# Side-chain replacements in a minibinder against UreE

The target is urease accessory protein UreE from Eubacteriales.

Target sequence: MIVERVLYNIKDIDLEKLEVDFVDIEWYEVQKKILRKLSSNGIEVGIRNSNGEALKEGDVLWQEGNKVLVVRIPYCDCIVLKPQNMYEMGKTCYEMGNRHAPLFIDGDELMTPYDEPLMQALIKCGLSPYKKSCKLTTPLGGNLHGYSHSHSH

Starting binder sequence: MEEIVEEIMEEVWAVGKRAAALASDSSASDEARQEAARIVQGFAQAYFERMRRLERSSSLEGKERILEELREVREEYRRRLEELERRSQ

Modelled complex:
Amino acid sequence: MIVERVLYNIKDIDLEKLEVDFVDIEWYEVQKKILRKLSSNGIEVGIRNSNGEALKEGDVLWQEGNKVLVVRIPYCDCIVLKPQNMYEMGKTCYEMGNRHAPLFIDGDELMTPYDEPLMQALIKCGLSPYKKSCKLTTPLGGNLHGYSHSHSH
Amino acid sequence: MEEIVEEIMEEVWAVGKRAAALASDSSASDEARQEAARIVQGFAQAYFERMRRLERSSSLEGKERILEELREVREEYRRRLEELERRSQ
């Protein structure tokens, strides 16, 4: 199947009446122009995201009657840190920048995909990072294009 | 001198927290959240570099110059954040 636009988002509708199939879109793929995926039900899906607008959790890409194909951004292992002052925030951002780690922000938490060398660097700095399974849906500071993705769990 | 540094750090922290809140605000546009995240990252890095220099400084003149830089960084990023907040309304 080929899809070329987002129809709507499930936050705007009553999902209980729909027959849902998912397509998993990694956080680093949400702005890619062309994607080829396999849905949870095993359907081949071609996505042409010509506008380059980021795909979001819950975006509906296709519908026929009560059957929908919905974007799901998978959970992944993350480093999470709650800086208590500006020094901690600055040191965290510095270490992440040195390793080209993407920055995600959720309230008072800074998050980045799990990376063991970065985790150890943050601990050595006297910071208090912890590992948590996160859904990375807040936008990065910057363009996602060109990110390297050796992300393992 | 240490009380002055702490006061500046509290003011800086308030700006940083405000930018982080906008970066995670689900009612804001994706563009606004991305710009807020860039503000958080750039602001945090600018302050960390100056704080490292302040810790290593051995002279009162050097420390006073770095404190002035910290005030300037705070004001620059506060203005950027306020402009972003205004455009996001």

All structures and binding effects described here are predicted, not measured.

## Binder helix 2 and the target helix

The Ala44Gly variant is predicted to engage the target more strongly than the starting design does. Binder Ala44, in helix 2, rests against target Met89 and Cys93, whereas glycine only grazes Met86, Gly90 and Cys93. Binder Glu49 also gains contact with target Tyr94, so removing the methyl group may let the helices settle closer. This variant becomes the parent, the best design so far, on which further replacements are made.

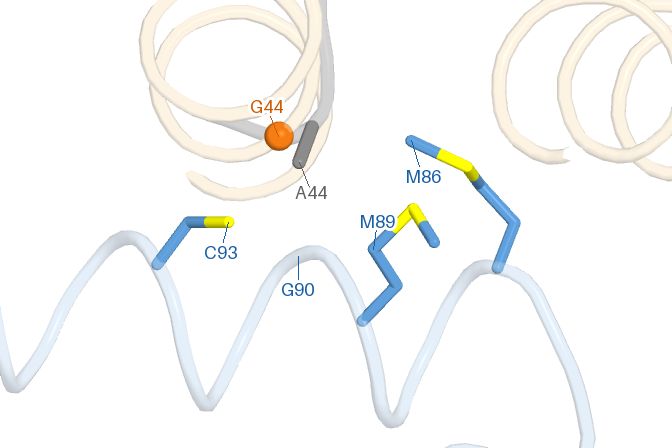
Ala44Gly, with the old side chain gray, the new residue orange, and target Met86, Met89, Gly90 and Cys93 blue. The close-ups each come from a single predicted structure, whose polar contacts are dashed; the text counts only contacts that most of the models share.

According to the prediction, the design with Arg33Glu, Gln41Lys, Gly44Ser and Gln45Lys binds far worse than the parent. In the parent, binder Arg33 meets target Pro139, and the other three residues gather around target Cys93. The variant cannot be placed reliably. Added charge and bulk on this largely nonpolar patch may be responsible, but no replacement is isolated.

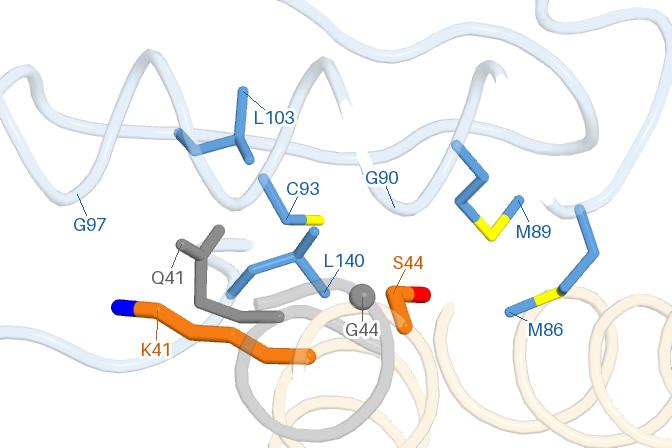
Gln41Lys and Gly44Ser with target Met89, Gly90, Cys93 and Leu103.

As a result of Gly44Tyr, predicted affinity decreases sharply. The tyrosine presses on target Met86, Met89 and Cys93, while binder Phe43 loses its contact with Met86. A large ring probably holds the helices apart where even alanine is less favorable than glycine.

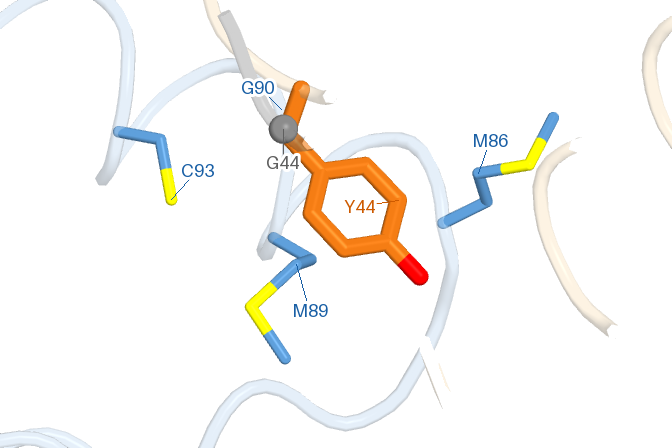
Gly44Tyr with target Met86, Met89, Gly90 and Cys93.

## Aromatic contacts on both binder helices

The variant with Gln34Ala and Phe48Leu is expected to engage the target much less strongly than the parent does. Binder Gln34 originally touches target Pro139, and Phe48 lies across target Tyr87, Gly90, Lys91 and Tyr94. No dependable complex emerges. Leucine may cover that surface less well than a flat ring, although Gln34Ala could also contribute.

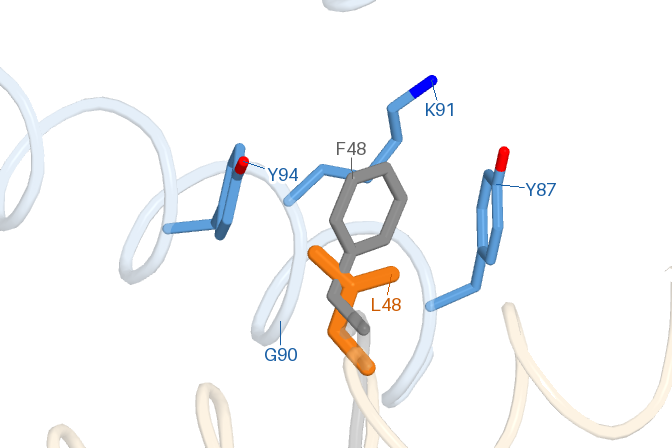
Phe48Leu with target Tyr87, Gly90, Lys91 and Tyr94.

In the prediction, the Trp13Ala variant binds far worse than the parent. Trp13, in binder helix 1, spans the target loop from Pro83 to Asn85 and reaches Met86 and Met89. With alanine, the binder has no well-defined position, presumably because a methyl group cannot replace the broad indole surface.

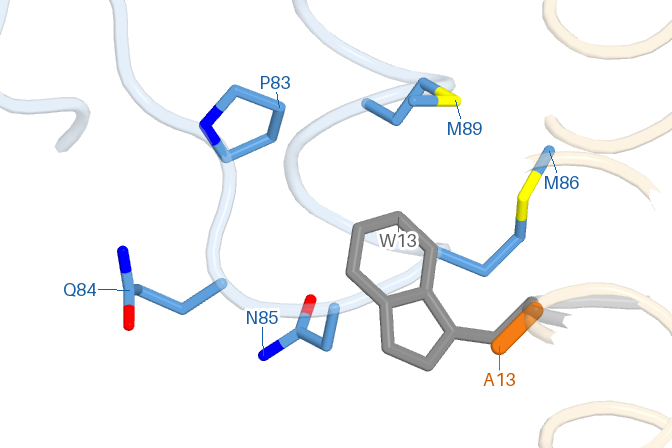
Trp13Ala laid onto the parent's pose, with target Pro83, Gln84, Asn85, Met86 and Met89.

With Gly44Tyr, Gln45Ser, Tyr47Phe and Phe48Leu together, computed affinity falls steeply. The original residues line the target helix from Met86 to Tyr94, and the new contacts are uncertain. Gly44Tyr is damaging alone and may be enough to explain the loss.

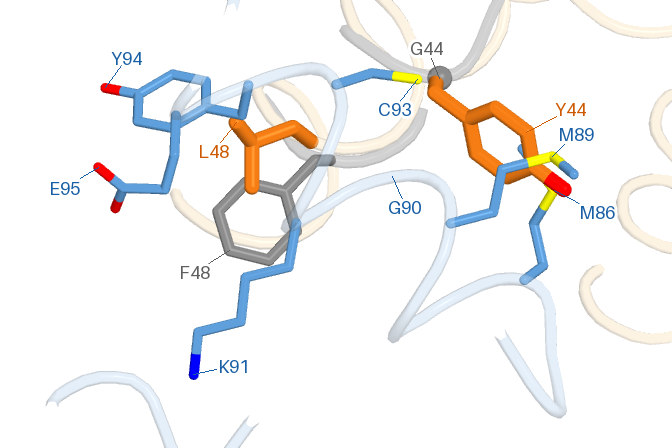
Phe48Leu and Gly44Tyr laid onto the parent's pose, with target Met86, Gly90, Cys93 and Tyr94.

## The target strand, helix and adjoining loops

The Ser24Tyr and Gln41Lys variant is modelled as engaging the target far less strongly than the parent does. Binder Ser24 and Gln41 form hydrogen bonds to the target backbone at Gly107 and Cys93, respectively. The variant's placement is unresolved. Tyrosine may crowd the loop, or lysine may bury an unpaired charge near target Leu103.

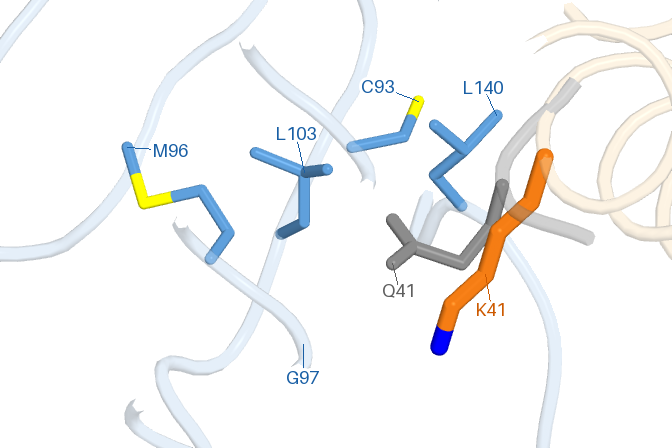
Gln41Lys with target Cys93, Met96, Gly97 and Leu103.

According to the prediction, the design with Ala23Ser and Gln45Met binds worse than the parent. Binder residue 23 still touches target Ile105, and residue 45 still touches Cys93, so the contacts do not explain the decline. A serine hydroxyl may suit the nonpolar isoleucine poorly.

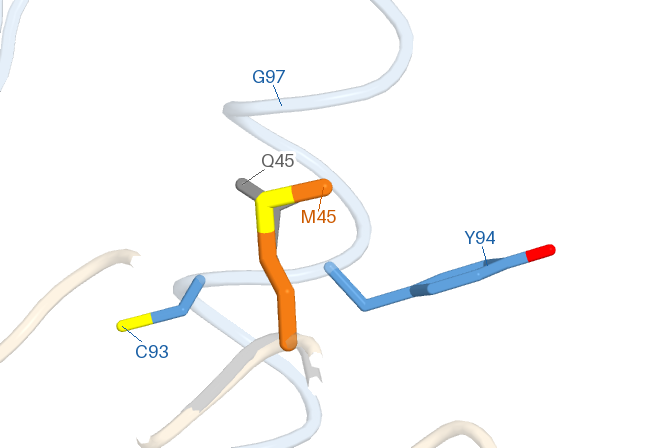
Gln45Met with target Cys93, Tyr94 and Gly97.

As a result of Ala20Val, Arg38Gln, Phe48Leu and Glu49Asp, expected affinity decreases greatly. In the parent, binder Ala20 and Arg38 only brush the target, whereas Phe48 and Glu49 both lean on target Tyr94. The variant has no trustworthy binding geometry. A second large loss involving Phe48Leu suggests that the ring matters, without proving it.

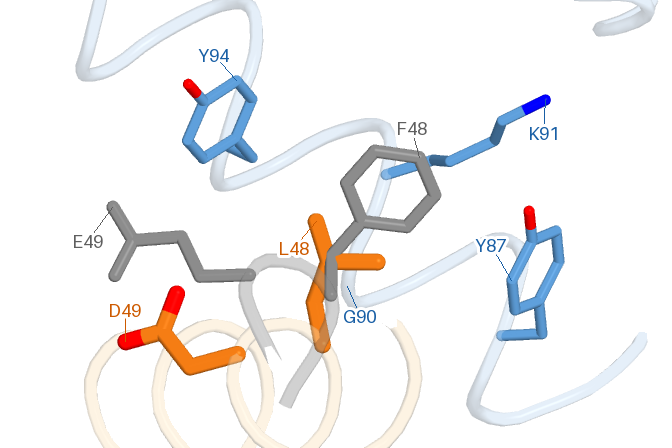
Phe48Leu and Glu49Asp with target Tyr87, Gly90, Lys91 and Tyr94.

The Trp13Phe and Gln41Ala variant is predicted to engage the target much more weakly than the parent does. Phenylalanine offers the target's Pro83 loop a smaller ring, and alanine cannot make glutamine's hydrogen bond to target Cys93. Either could contribute, but the modelled complex is too uncertain to tell.

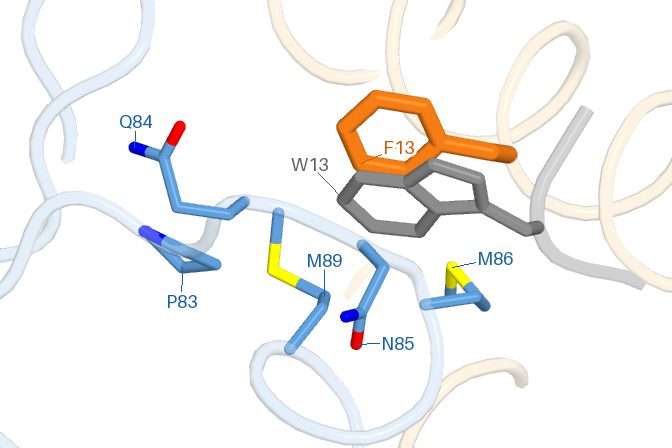
Trp13Phe with target Pro83, Gln84, Asn85, Met86 and Met89.

By prediction, the design with Trp13Leu, Arg33Met, Gln41Phe and Arg52Met binds far worse than the parent. It gives up the indole and the side chains that hydrogen-bond to target Cys93 and Tyr94, and finds no convincing fit. Given the Trp13Ala result, losing tryptophan is a plausible cause that could mask the other effects.

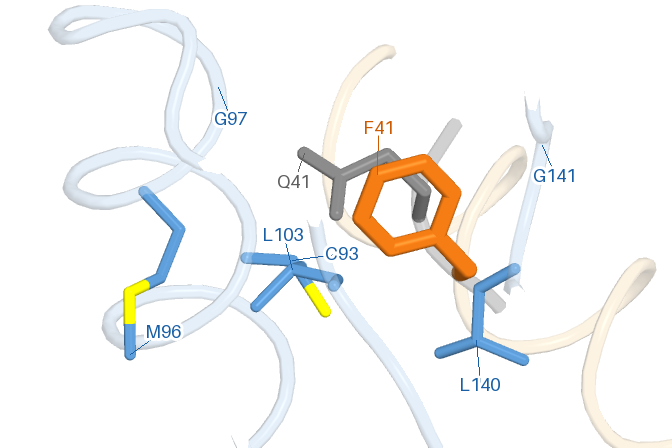
Gln41Phe with target Cys93, Met96, Gly97 and Leu103.

As a result of Ala20Met and Arg33Gln, predicted affinity increases. Ala20, in binder helix 1, scarcely reaches target Ile105 and Gly107, but methionine extends among Pro83, Met89, Ile105, Asp108 and Leu110. Binder residue 33 keeps its contact with target Pro139. Filling a mostly hydrophobic hollow is the likelier explanation, though neither replacement is tested alone. Both enter the parent.

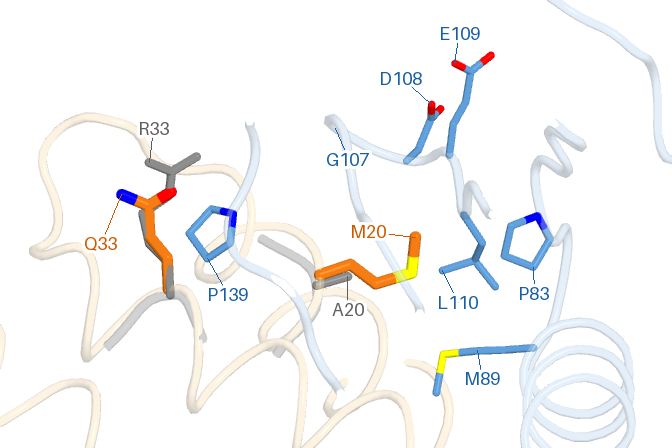
Ala20Met and Arg33Gln with target Pro83, Met89, Asp108, Leu110 and Pro139.

The variant with Met20Ala, Asp30Pro, Gln34Arg and Arg38Gly is computed to engage the target less strongly than the parent does. Alanine vacates the hollow, and proline touches target Lys56 without aspartate's salt bridge. Binder residue 38 retains only a faint contact with target Gly141, while residue 34 stays marginal. The loss is consistent with a useful Met20 but may have several sources.

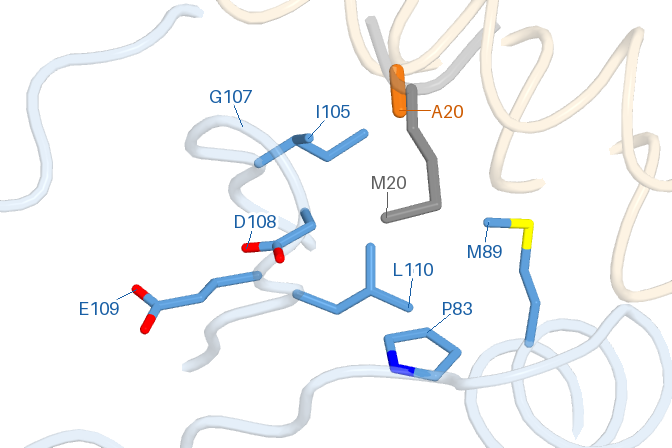
Met20Ala with target Pro83, Met89, Ile105 and Leu110.

## The center and rim of the interface

According to the prediction, the design with Val12Gln, Gly16Ala, Ala32Ile and Gln41Tyr binds better than the parent. Binder Gln41 rests only on target Leu103 in this parent. Tyrosine adds Cys93, Met96, Gly97 and Gly142, and hydrogen-bonds to the backbone of Met96, Gly97 and Ala101.

Binder Ala16 and Met9 join residue 12 against target Met86, Ile32 makes no lasting contact, and Met20 slips away from target Pro83 and Leu110. The tyrosine's fit may account for much of the gain, but its share is not isolated. All four replacements are carried forward.

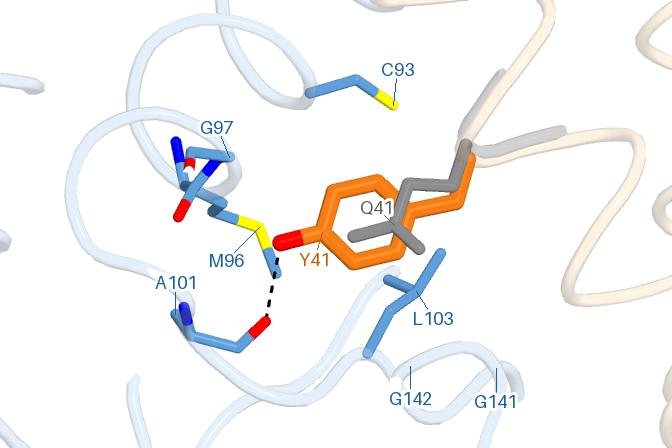
Gln41Tyr with target Cys93, Met96, Gly97, Ala101, Leu103 and Gly142.

After Arg52Lys, predicted affinity roughly holds. Lysine, also long and positively charged, preserves both the packing and the hydrogen bond with target Tyr94, which probably explains the tolerance. The parent keeps Arg52.

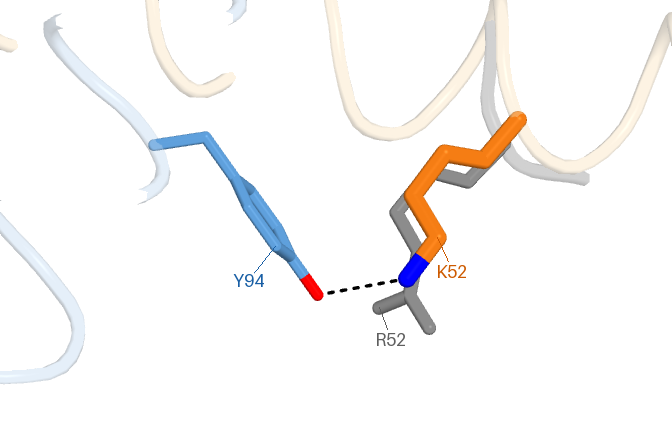
Arg52Lys with target Tyr94.

The Tyr41Phe and Tyr47Ile variant is expected to engage the target about as strongly as the parent does. Phenylalanine keeps tyrosine's packing partners without its backbone hydrogen bonds, suggesting that the ring matters more than the hydroxyl. Isoleucine maintains the contact with target Met86, and a new hydrogen bond from binder Glu6 to target Tyr87 may offset some loss. Neither replacement is retained.

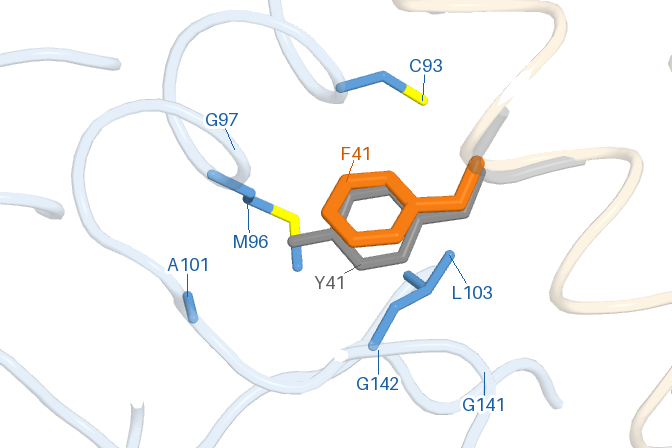
Tyr41Phe with target Cys93, Met96, Gly97, Ala101 and Leu103.

In the prediction, the Phe43Leu variant binds much as the parent does. Leucine still sits against target Met86, so a nonaromatic hydrophobic side chain appears sufficient, even though contacts elsewhere with target Tyr87 and Pro139 lapse. The parent is unchanged.

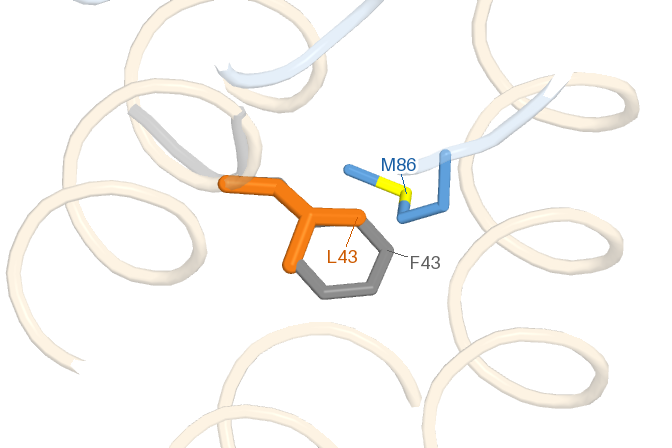
Phe43Leu with target Met86.

With Val15Ile, Ala37Gly, Gln45Gly and Arg52Leu, computed affinity stays about level. Binder residue 15 has no stable target contact, and residue 37 only skims the surface before and after. Gly45 loosens the contact with target Cys93, while Leu52 touches Tyr94 without a hydrogen bond. New contacts from binder Tyr47, Met51 and Glu55 to target Tyr87 may compensate. These replacements are not kept.

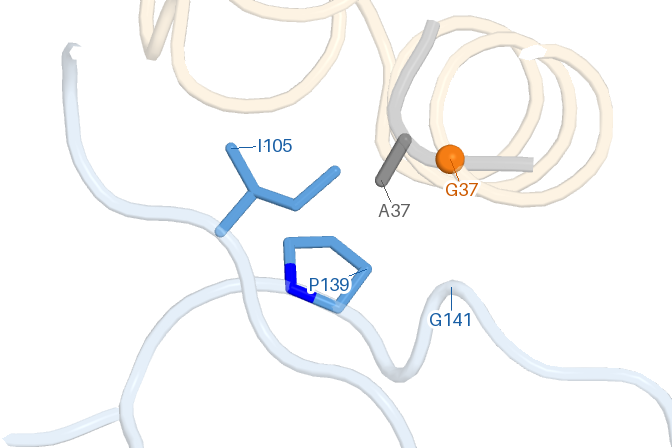
Ala37Gly with target Ile105, Pro139 and Gly141.

## The whole interface

The highest-ranked design carries Val12Gln, Gly16Ala, Ala20Met, Ala32Ile, Arg33Gln, Gln41Tyr and Ala44Gly. It is predicted to bind far better than the starting design, with a confidently modelled interface.

Final binder sequence: MEEIVEEIMEEQWAVAKRAMALASDSSASDEIQQEAARIVYGFGQAYFERMRRLERSSSLEGKERILEELREVREEYRRRLEELERRSQ

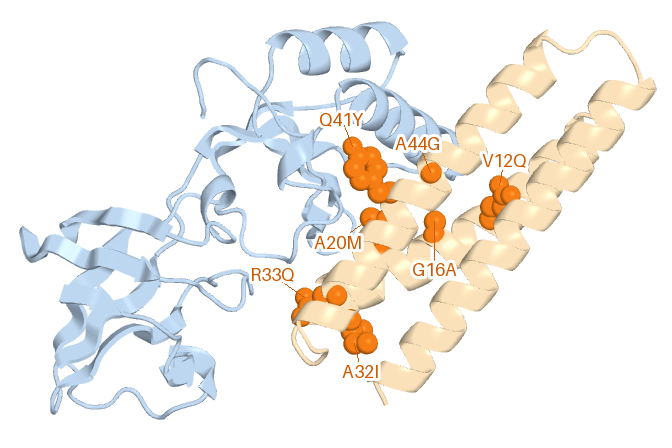
The final complex, with the target pale blue, the binder pale orange and side chains that differ from the start as orange spheres.

The predictions favor a binder that fits closely against the target helix from Met86 to Gly97, with glycine at position 44 and large side chains around it. Single replacements support Gly44 and Trp13 most directly. Combined replacements point to a long hydrophobic residue at 20 near target Met89 and Ile105, an aromatic ring at 41 between target Cys93 and Leu103, and phenylalanine at 48 over target Gly90. Binder positions 43 and 47 accept the aliphatic residues tried, and 52 accepts lysine or leucine.

The clearest things to avoid are bulk at 44 and loss of the tryptophan at 13. Leucine at 48 and lysine at 41 are also suspect, since every design containing either has much weaker predicted binding, although neither is tested alone.